# Refining a minibinder against DnaJ, step by step

The starting design is a 76-residue minibinder that lays two helices against a mostly helical surface of its target, the molecular chaperone DnaJ from Opitutae.

Target sequence, possibly a single domain: MKKSEIFLPKVEAAPDNRLFRFSLGQALYEEGATAAAIPHLQQCAESRADWMLPRILLGKAYLQTGQAPKAKPILEAALALAIEQHHDDPAAELKDILDELS

Starting design: SKFKKGKYETKDELAEAVVERGTLLLEKGKLKYYKEIDENKDLVMKLFETEDEKELEKLNKKIQEFFEKVDKILKQ

Here is the predicted structure of the unmutated complex.
């Protein structure tokens, strides 16, 4: 059974559970269902302005679906959060990604 | 669907606690804690795939050990 198949019914039963929704979006992204992951990751990012991880995956999902103009501002916001929250490894990765976009 | 262990009354509550720790590990440093992140995902999958009570008891003990390990990491 795929991870997305486990988390989808959990999200349906508890649509406001941010952790189950993030897990669904992450599973879809990792499984290669990148376009399907976007609305879930977007809801996570919209639910909390200070949540770095959904922004990273959402930005990557936009890159993989050929939407670099949408990806760039989201990845910039994720980088600002990574720096502010002292997440050194994510910050280094985001800098590399953004450098390649420029 | 009911699983009783300490303060967690359902599989969903226990799964949420496991998922929360995995999310925080990813934020601290995916590359630094990749083993714990992989263990987190495995525990969540097993929790929802396991229905036998004896196997659930073994899994819950493993989940409690995972909580102790990760909570020390998160205090850093």
């Amino acid at each position: 059974m795929k991870k997305s198949e486990i988390f989808l019914p959990k999200v349906e039963a508890a649509p406001d559970n941010r952790l189950f929704r993030f897990s669904l979006g992450q599973a879809l992204y990792e499984e290669g269902a990148t376009a399907a992951a976007i609305p879930h990751l977007q809801q996570c990012a919209e639910s909390r302005a200070d949540w770095m991880l959904p922004r990273i995956l959402l930005g990557k999902a936009y890159l993989q679906t050929g939407q670099a103009p949408k990806a760039k501002p989201i990845l910039e916001a994720a980088l600002a959060l990574a720096i502010e929250q002292h997440h050194d490894d994510p910050a280094a990765e985001l800098k590399d990604i953004l450098d390649e976009l420029s | 669907s009911k699983f009783k262990k300490g303060k967690y009354e359902t599989k969903d509550e226990l799964a949420e606690a496991v998922v929360e720790r995995g999310t925080l590990l990813l934020e601290k440093g995916k590359l630094k804690y990749y083993k714990e992140i992989d263990e987190n995902k495995d525990l969540v999958m097993k929790l929802f795939e396991t229905e036998d009570e004896k196997e659930l008891e073994k899994l819950n003990k493993k989940i409690q050990e995972f909580f102790e390990k990760v909570d020390k990491i998160l205090k850093q």

Every structure and binding outcome here is a prediction, and nothing has been measured.

Along binder helix 1, D12 forms a salt bridge with target K10, A15 and E16 rest on target F20, and V19 meets target F7 and L19. Farther on, binder L26 and E27 reach the patch around target L53. Helix 2 sets K41, V44, M45 and F48 against the target's N-terminal helix.

Each step edits the running best, initially the starting design. Edits carry forward only if predicted binding improves.

## Step 1: Positions 26 and 48

The edits are L to M at position 26 and F to T at position 48. Binder L26 rests on target L53, and F48 on target I6 and K10.

This variant's predicted binding is much weaker than that of the running best. Its placement is uncertain, so new contacts cannot be read. Small, polar threonine probably cannot cover the surface that the aromatic ring does, though methionine may share the blame.

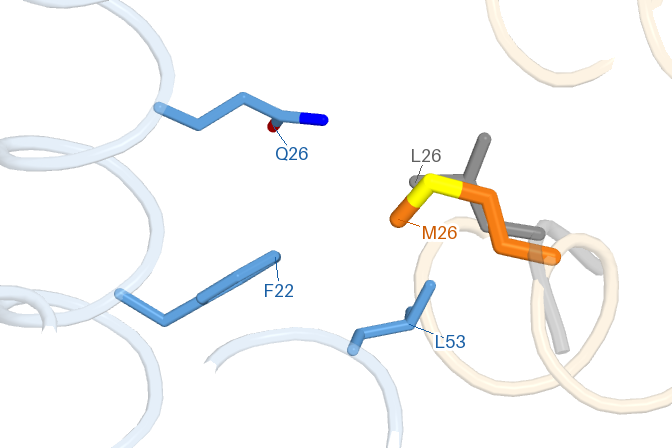
L to M at position 26, overlaid on the earlier pose near target F22, Q26 and L53, with the old side chain gray, the new one orange and target residues blue. These views use one predicted model apiece and draw its polar contacts as dashes; a bond that most other predictions lack is treated as absent in the text.

## Step 2: Positions 12 and 45

D to I at position 12 replaces the partner of target K10, and M to D at position 45 replaces a side chain lying against target K3 and I6.

The edits are predicted to make the design bind far worse, and no reliable pose emerges. Losing a salt bridge and putting a charge beside nonpolar I6 are both plausible costs.

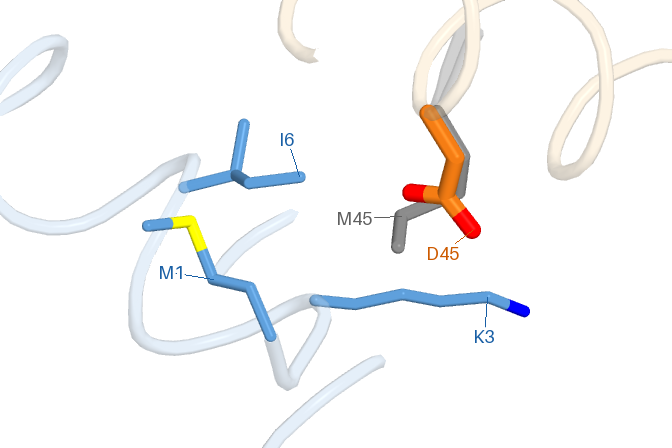
M to D at position 45, overlaid on the earlier pose near target M1, K3 and I6.

## Step 3: Positions 23 and 27

T to M at position 23 comes with E to H at position 27. Binder T23 only grazes target L19, F22 and L53, while E27 lies against target M52, L53 and H87.

Prediction places the pair far below the running best, without settling how it docks. Methionine may be too long for its space, or histidine may fit poorly where glutamate lies.

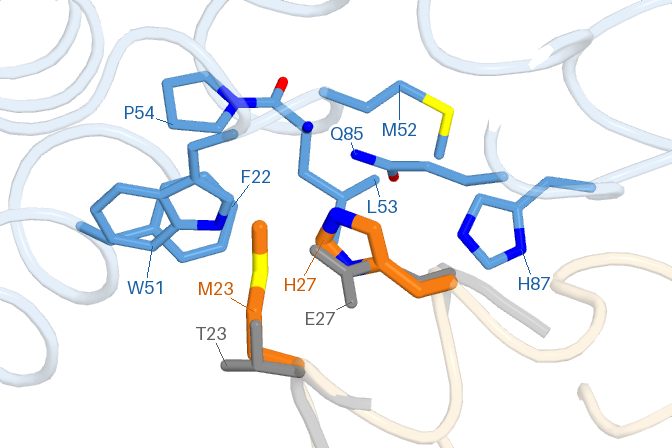
T to M at position 23 and E to H at position 27, overlaid on the earlier pose near target F22, M52, L53 and H87.

## Step 4: Positions 16 and 29

Next are E to Q at position 16, which leans on target F20, and G to N at position 29, a loop site that brushes target D89.

The computed outcome is a probable impairment, with an unclear pose. Glutamine keeps glutamate's shape, so the cause may be the lost charge or the loop's loss of a flexible glycine.

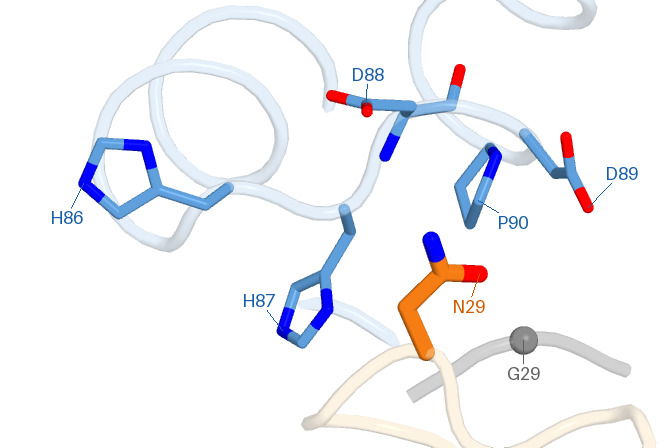
G to N at position 29, near target H87, D89 and P90.

## Step 5: Positions 12 and 23

D to E at position 12 lengthens the acid paired with target K10. T to S at position 23 removes a methyl group near target L19, F22 and L53.

With both in place, predicted binding falls. There is no dependable pose to inspect, but the salt bridge may favor the shorter acid, or the nonpolar patch may miss the methyl.

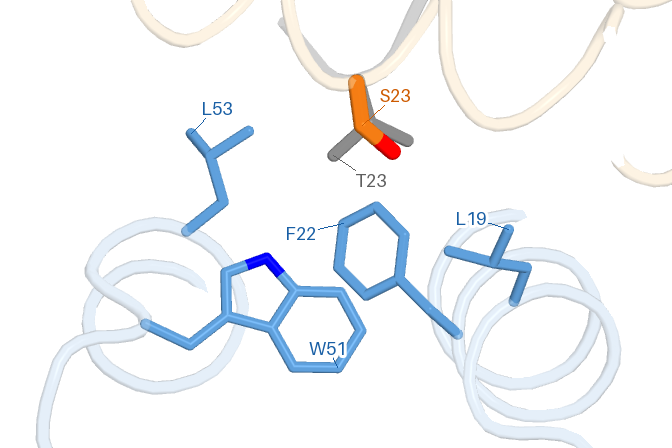
T to S at position 23, near target L19, F22, W51 and L53.

## Step 6: Positions 32 and 45

K to E at position 32 reverses a charge that has no lasting contact with the target. M to L at position 45 alters the residue against target K3 and I6.

The variant's modelled binding is far weaker than the running best's, and its position is unresolved. Branched leucine may fit less well than flexible methionine, or the charge reversal may act indirectly.

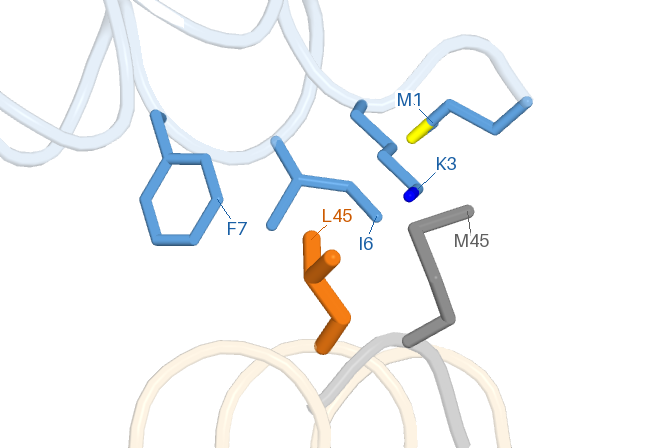
M to L at position 45, near target K3, I6 and F7.

## Step 7: Positions 12 and 27

D to Y at position 12 and E to S at position 27 remove two acids, the first paired with target K10 and the second lying along target M52, L53 and H87.

Together they are expected to make the binder bind much worse. No trustworthy pose results, but tyrosine cannot form the salt bridge, and serine is probably too short to span glutamate's patch.

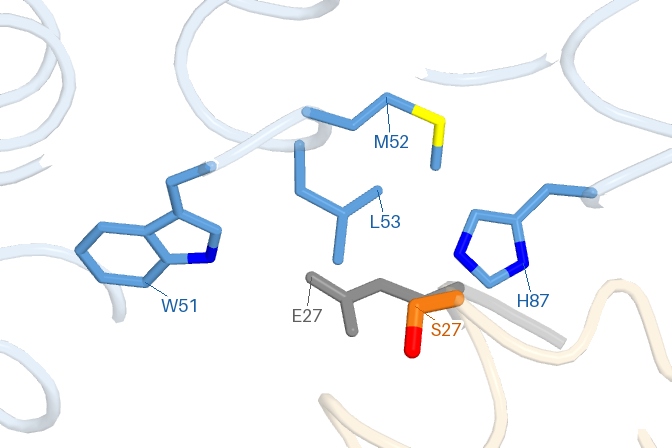
E to S at position 27, overlaid on the earlier pose near target M52, L53 and H87.

## Step 8: Positions 12 and 44

This step pairs D to P at position 12, opposite target K10, with V to I at position 44, which touches target F7.

The calculation puts the variant far below the running best and leaves its docking in doubt. Proline removes the charge and can distort a helix, which may mask any effect of the larger isoleucine.

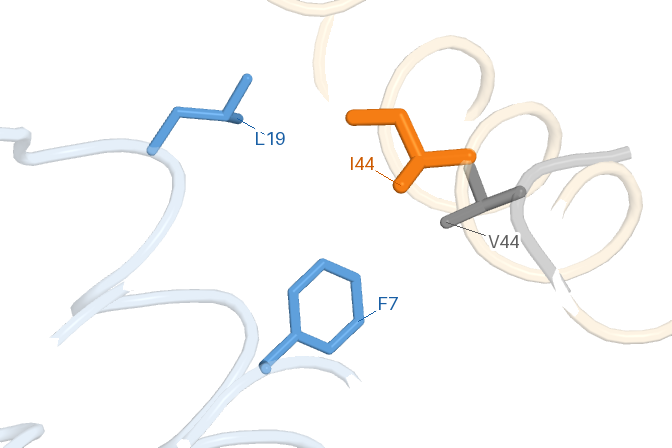
V to I at position 44, near target F7 and L19.

## Step 9: Positions 27 and 46

E to D at position 27 shortens the acid against target M52, L53 and H87. K to E at position 46 changes a residue with no regular target partner.

The prediction is a probable wash, so neither edit is kept. Binder D27 trades the old patch for a salt bridge with target R18, while E46 stays unengaged. Binder I37 and D38 pick up target L19 and L53 respectively, and binder K41 no longer sits near the like charge of target K3. Gains and losses may cancel.

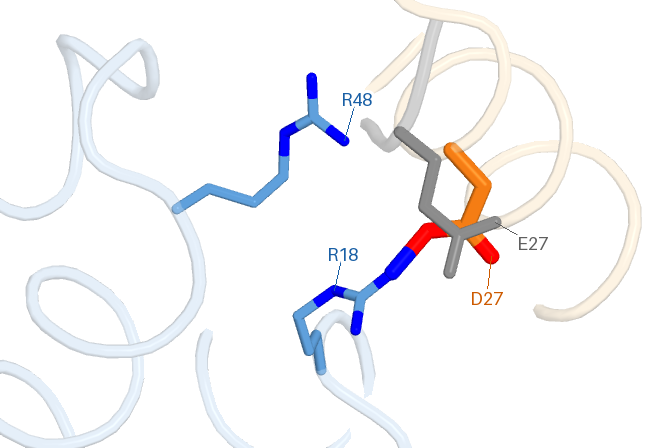
E to D at position 27, near target R18 and R48, with the old binder overlaid on the new pose.

## Step 10: Positions 27 and 31

E to D at position 27 again shortens the residue on target M52, L53 and H87, now with L to Y at position 31, a loop site without a stable target contact.

With these edits, expected binding falls and the pose becomes uncertain. The difference from step 9 presumably lies in the accompanying edits, but no contacts explain it.

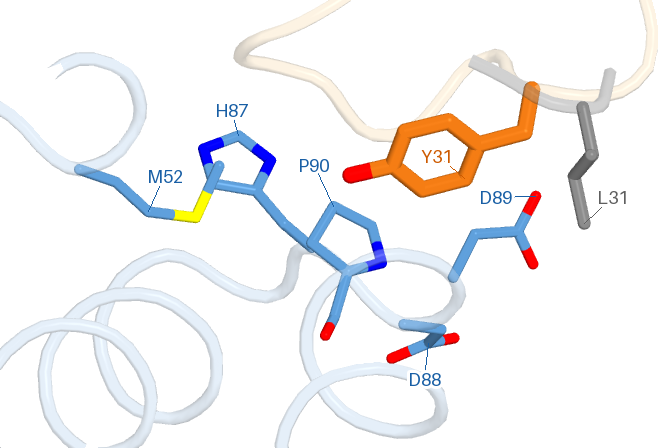
L to Y at position 31, overlaid on the earlier pose near target M52, H87 and D89.

## Step 11: Positions 23 and 31

The edits are T to V at position 23 and L to N at position 31. Binder T23 skims target L19, F22 and L53, while L31 has no consistent partner.

This variant's predicted binding is much stronger, and it becomes the running best. Binder V23 settles against target F22, while N31 remains free of lasting target contacts. Elsewhere, binder K30 gains a salt bridge with target E93, D12 reaches target F20, and F48 reaches target F7.

Valine swaps threonine's hydroxyl for a methyl at nearly the same size, which likely suits this nonpolar patch. Asparagine may help arrange the loop around K30, so the credit cannot be divided.

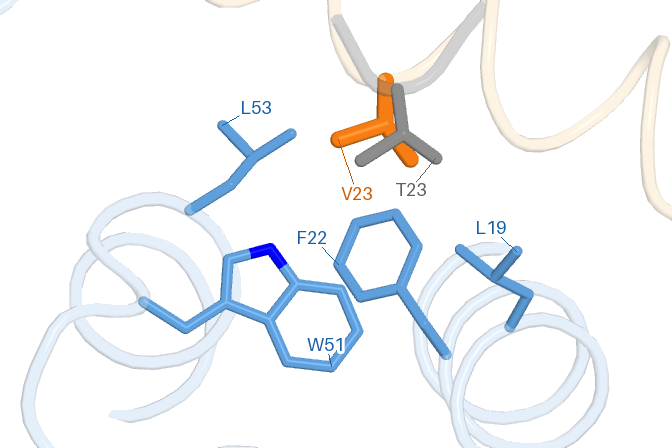
T to V at position 23, near target L19, F22, W51 and L53.

## Step 12: Positions 27 and 45

E to D at position 27 joins M to L at position 45. Binder E27 lies on target M52, L53 and H87, with a backbone hydrogen bond to H87, and M45 meets target K3 and I6.

The pair is predicted to make the design bind far worse. In an altered pose, D27 pairs with target R18, and L45 touches target K3, I6 and F7. These contacts apparently fail to repay the loss of E27's, though leucine may itself be costly.

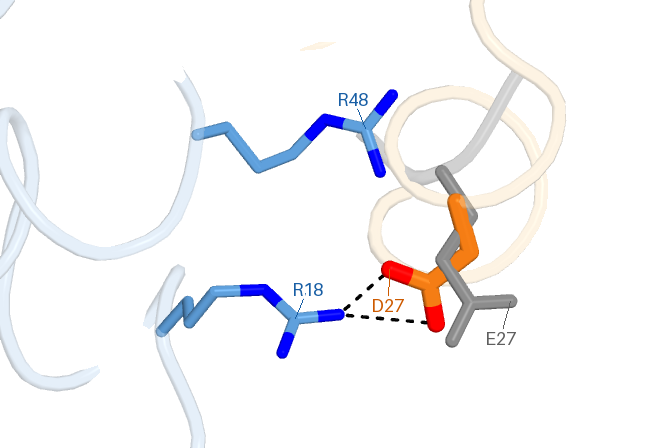
E to D at position 27, near target R18 and R48, with the old binder overlaid on the new pose.

## Step 13: Positions 20 and 26

E to Q at position 20 neutralizes a residue resting on target L19. L to I at position 26 reshapes the one on target L53.

Modelling places the variant far below the running best, with no clear binding arrangement. Isoleucine branches closer to the backbone and may meet L53 poorly, but its effect is not separated from glutamine's.

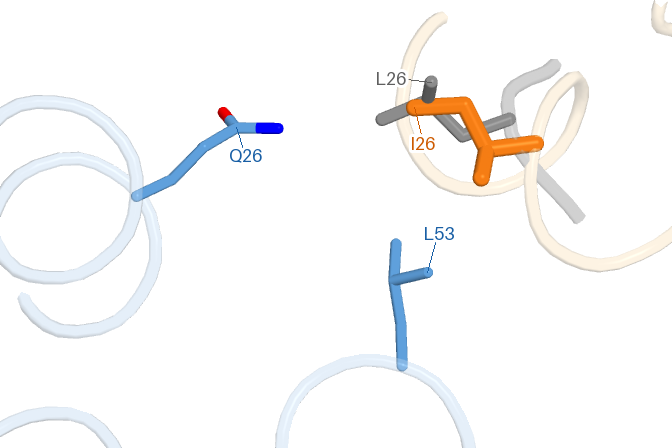
L to I at position 26, overlaid on the earlier pose near target Q26 and L53.

## Step 14: Positions 15 and 19

A to G at position 15 removes the methyl against target F20, and V to W at position 19 enlarges the side chain against target F7 and L19.

The computed result is a probable impairment, and a large one. The pose is unreliable, but tryptophan may overfill the site, and glycine tends to loosen helices.

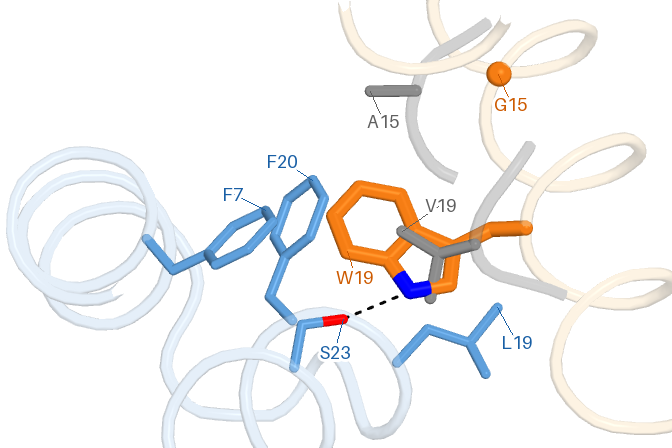
A to G at position 15 and V to W at position 19, near target F7, L19, F20 and S23.

## Step 15: Positions 41 and 49

K to M at position 41 removes a salt bridge with target E30. E to D at position 49 shortens a residue in faint contact with target I6.

With both in place, predicted binding falls sharply, and the binder finds no definite placement. Methionine may offer too little in exchange for the bridge, or aspartate may weaken helix 2.

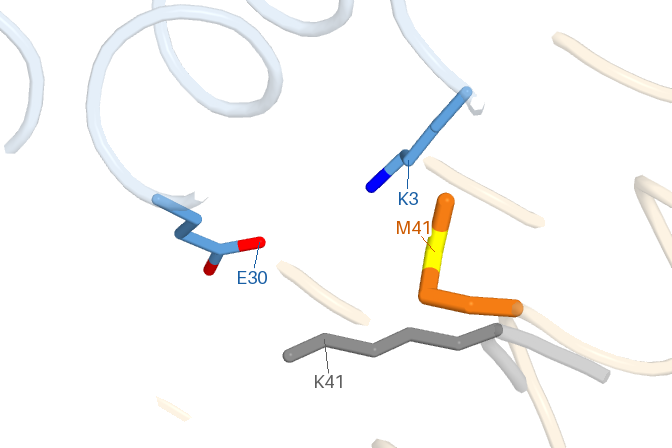
K to M at position 41, overlaid on the earlier pose near target K3 and E30.

## Step 16: Positions 27 and 30

E to V at position 27 changes the residue on target M52, L53 and H87. K to R at position 30 changes the partner of target E93, which also lies near positively charged target K60.

The variant's computed binding is much weaker than the running best's. R30 keeps both charged neighbors, and V27 touches the same patch but lacks the backbone hydrogen bond to H87. Binder D12 also loses target F20. The shorter, branched valine may seat helix 1 less well, though arginine could contribute.

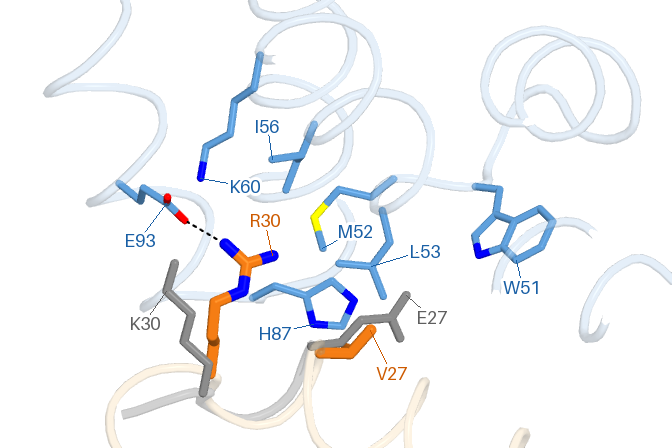
E to V at position 27 and K to R at position 30, near target M52, L53, K60, H87 and E93.

## Step 17: Positions 20 and 41

E to K at position 20 reverses the charge of the residue on target L19. K to Q at position 41 removes the salt bridge with target E30.

The edits are predicted to make the design bind better, and both enter the running best. Binder K20 still rests on target L19, and Q41 lies against target K3. A neutral but polar side chain may suit that charged neighborhood, which would also fit the result with methionine in step 15. The new charge at position 20 could matter just as much.

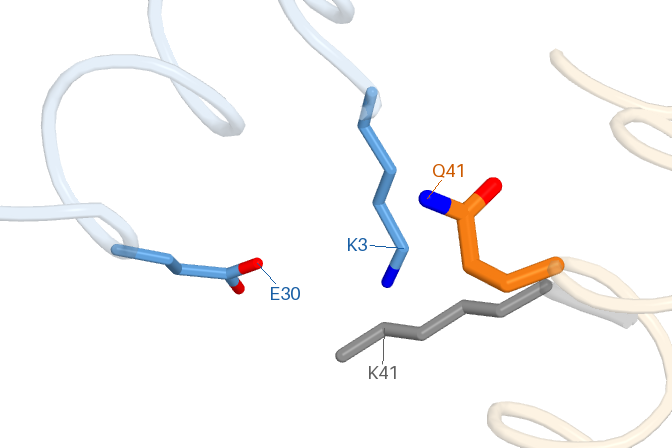
K to Q at position 41, near target K3 and E30.

## Step 18: Positions 19 and 30

V to N at position 19 makes the residue against target F7 and L19 polar. K to P at position 30 removes the charge paired with target E93 and close to target K60.

Prediction places the pair below the running best. The binder docks differently: N19 hydrogen-bonds to target N17 and touches target F20, while P30 meets target R48 and W51. These contacts probably do not replace the lost nonpolar packing and salt bridge.

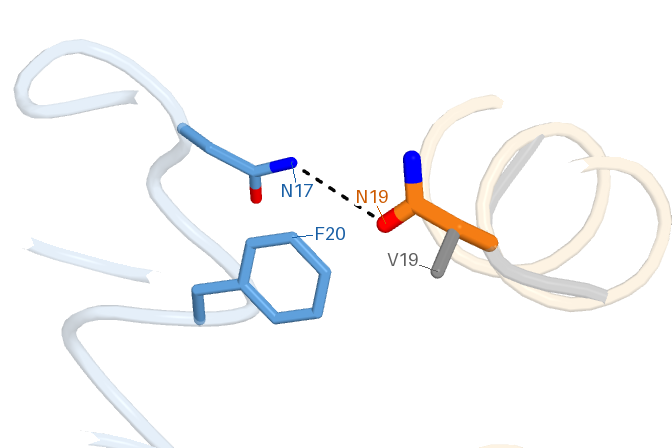
V to N at position 19, near target N17 and F20, with the old binder overlaid on the new pose.

## The resulting design

The overall best comes from step 17. It carries E to K at position 20, T to V at position 23, L to N at position 31 and K to Q at position 41. Its interface is modelled with confidence, and its predicted binding is far better than the starting design's.

Final sequence: SKFKKGKYETKDELAEAVVKRGVLLLEKGKNKYYKEIDENQDLVMKLFETEDEKELEKLNKKIQEFFEKVDKILKQ

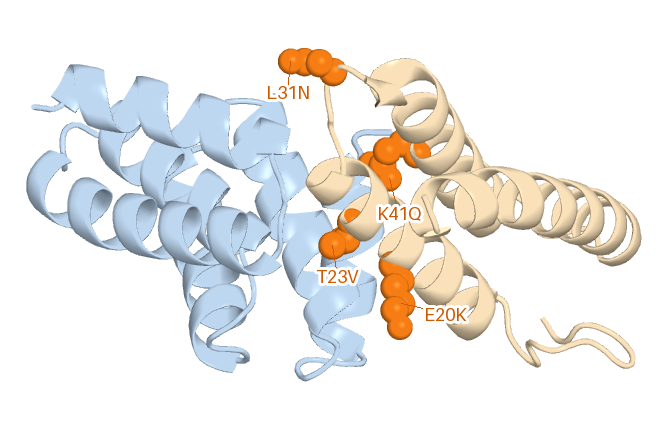
The final complex, with the target pale blue, the binder pale orange and side chains that differ from the start as orange spheres.

## What this target wants from a binder

The predictions favor a closely fitted nonpolar center. On helix 1, that means small A15 against target F20, compact V19 against target F7 and L19, V23 against target F22 and L53, and L26 against target L53. On helix 2, V44, flexible M45 and aromatic F48 cover the surface around target I6 and F7.

Around this center, they favor aspartate at position 12 for target K10, lysine at 30 for target E93, and a full-length glutamate at 27 for target M52, L53 and H87. Binder K20, N31 and Q41 accompany the predicted gains, although none is tested alone.

Because every step pairs two edits, the warnings are tentative. The predictions argue against much larger or more polar residues at positions 19 and 23, against shrinking 15 or 48, and against giving up the acid at 12. Even conservative swaps at 12, 26, 27, 44 and 45 appear in variants predicted to bind worse, suggesting that side-chain shape matters here as well as chemical class.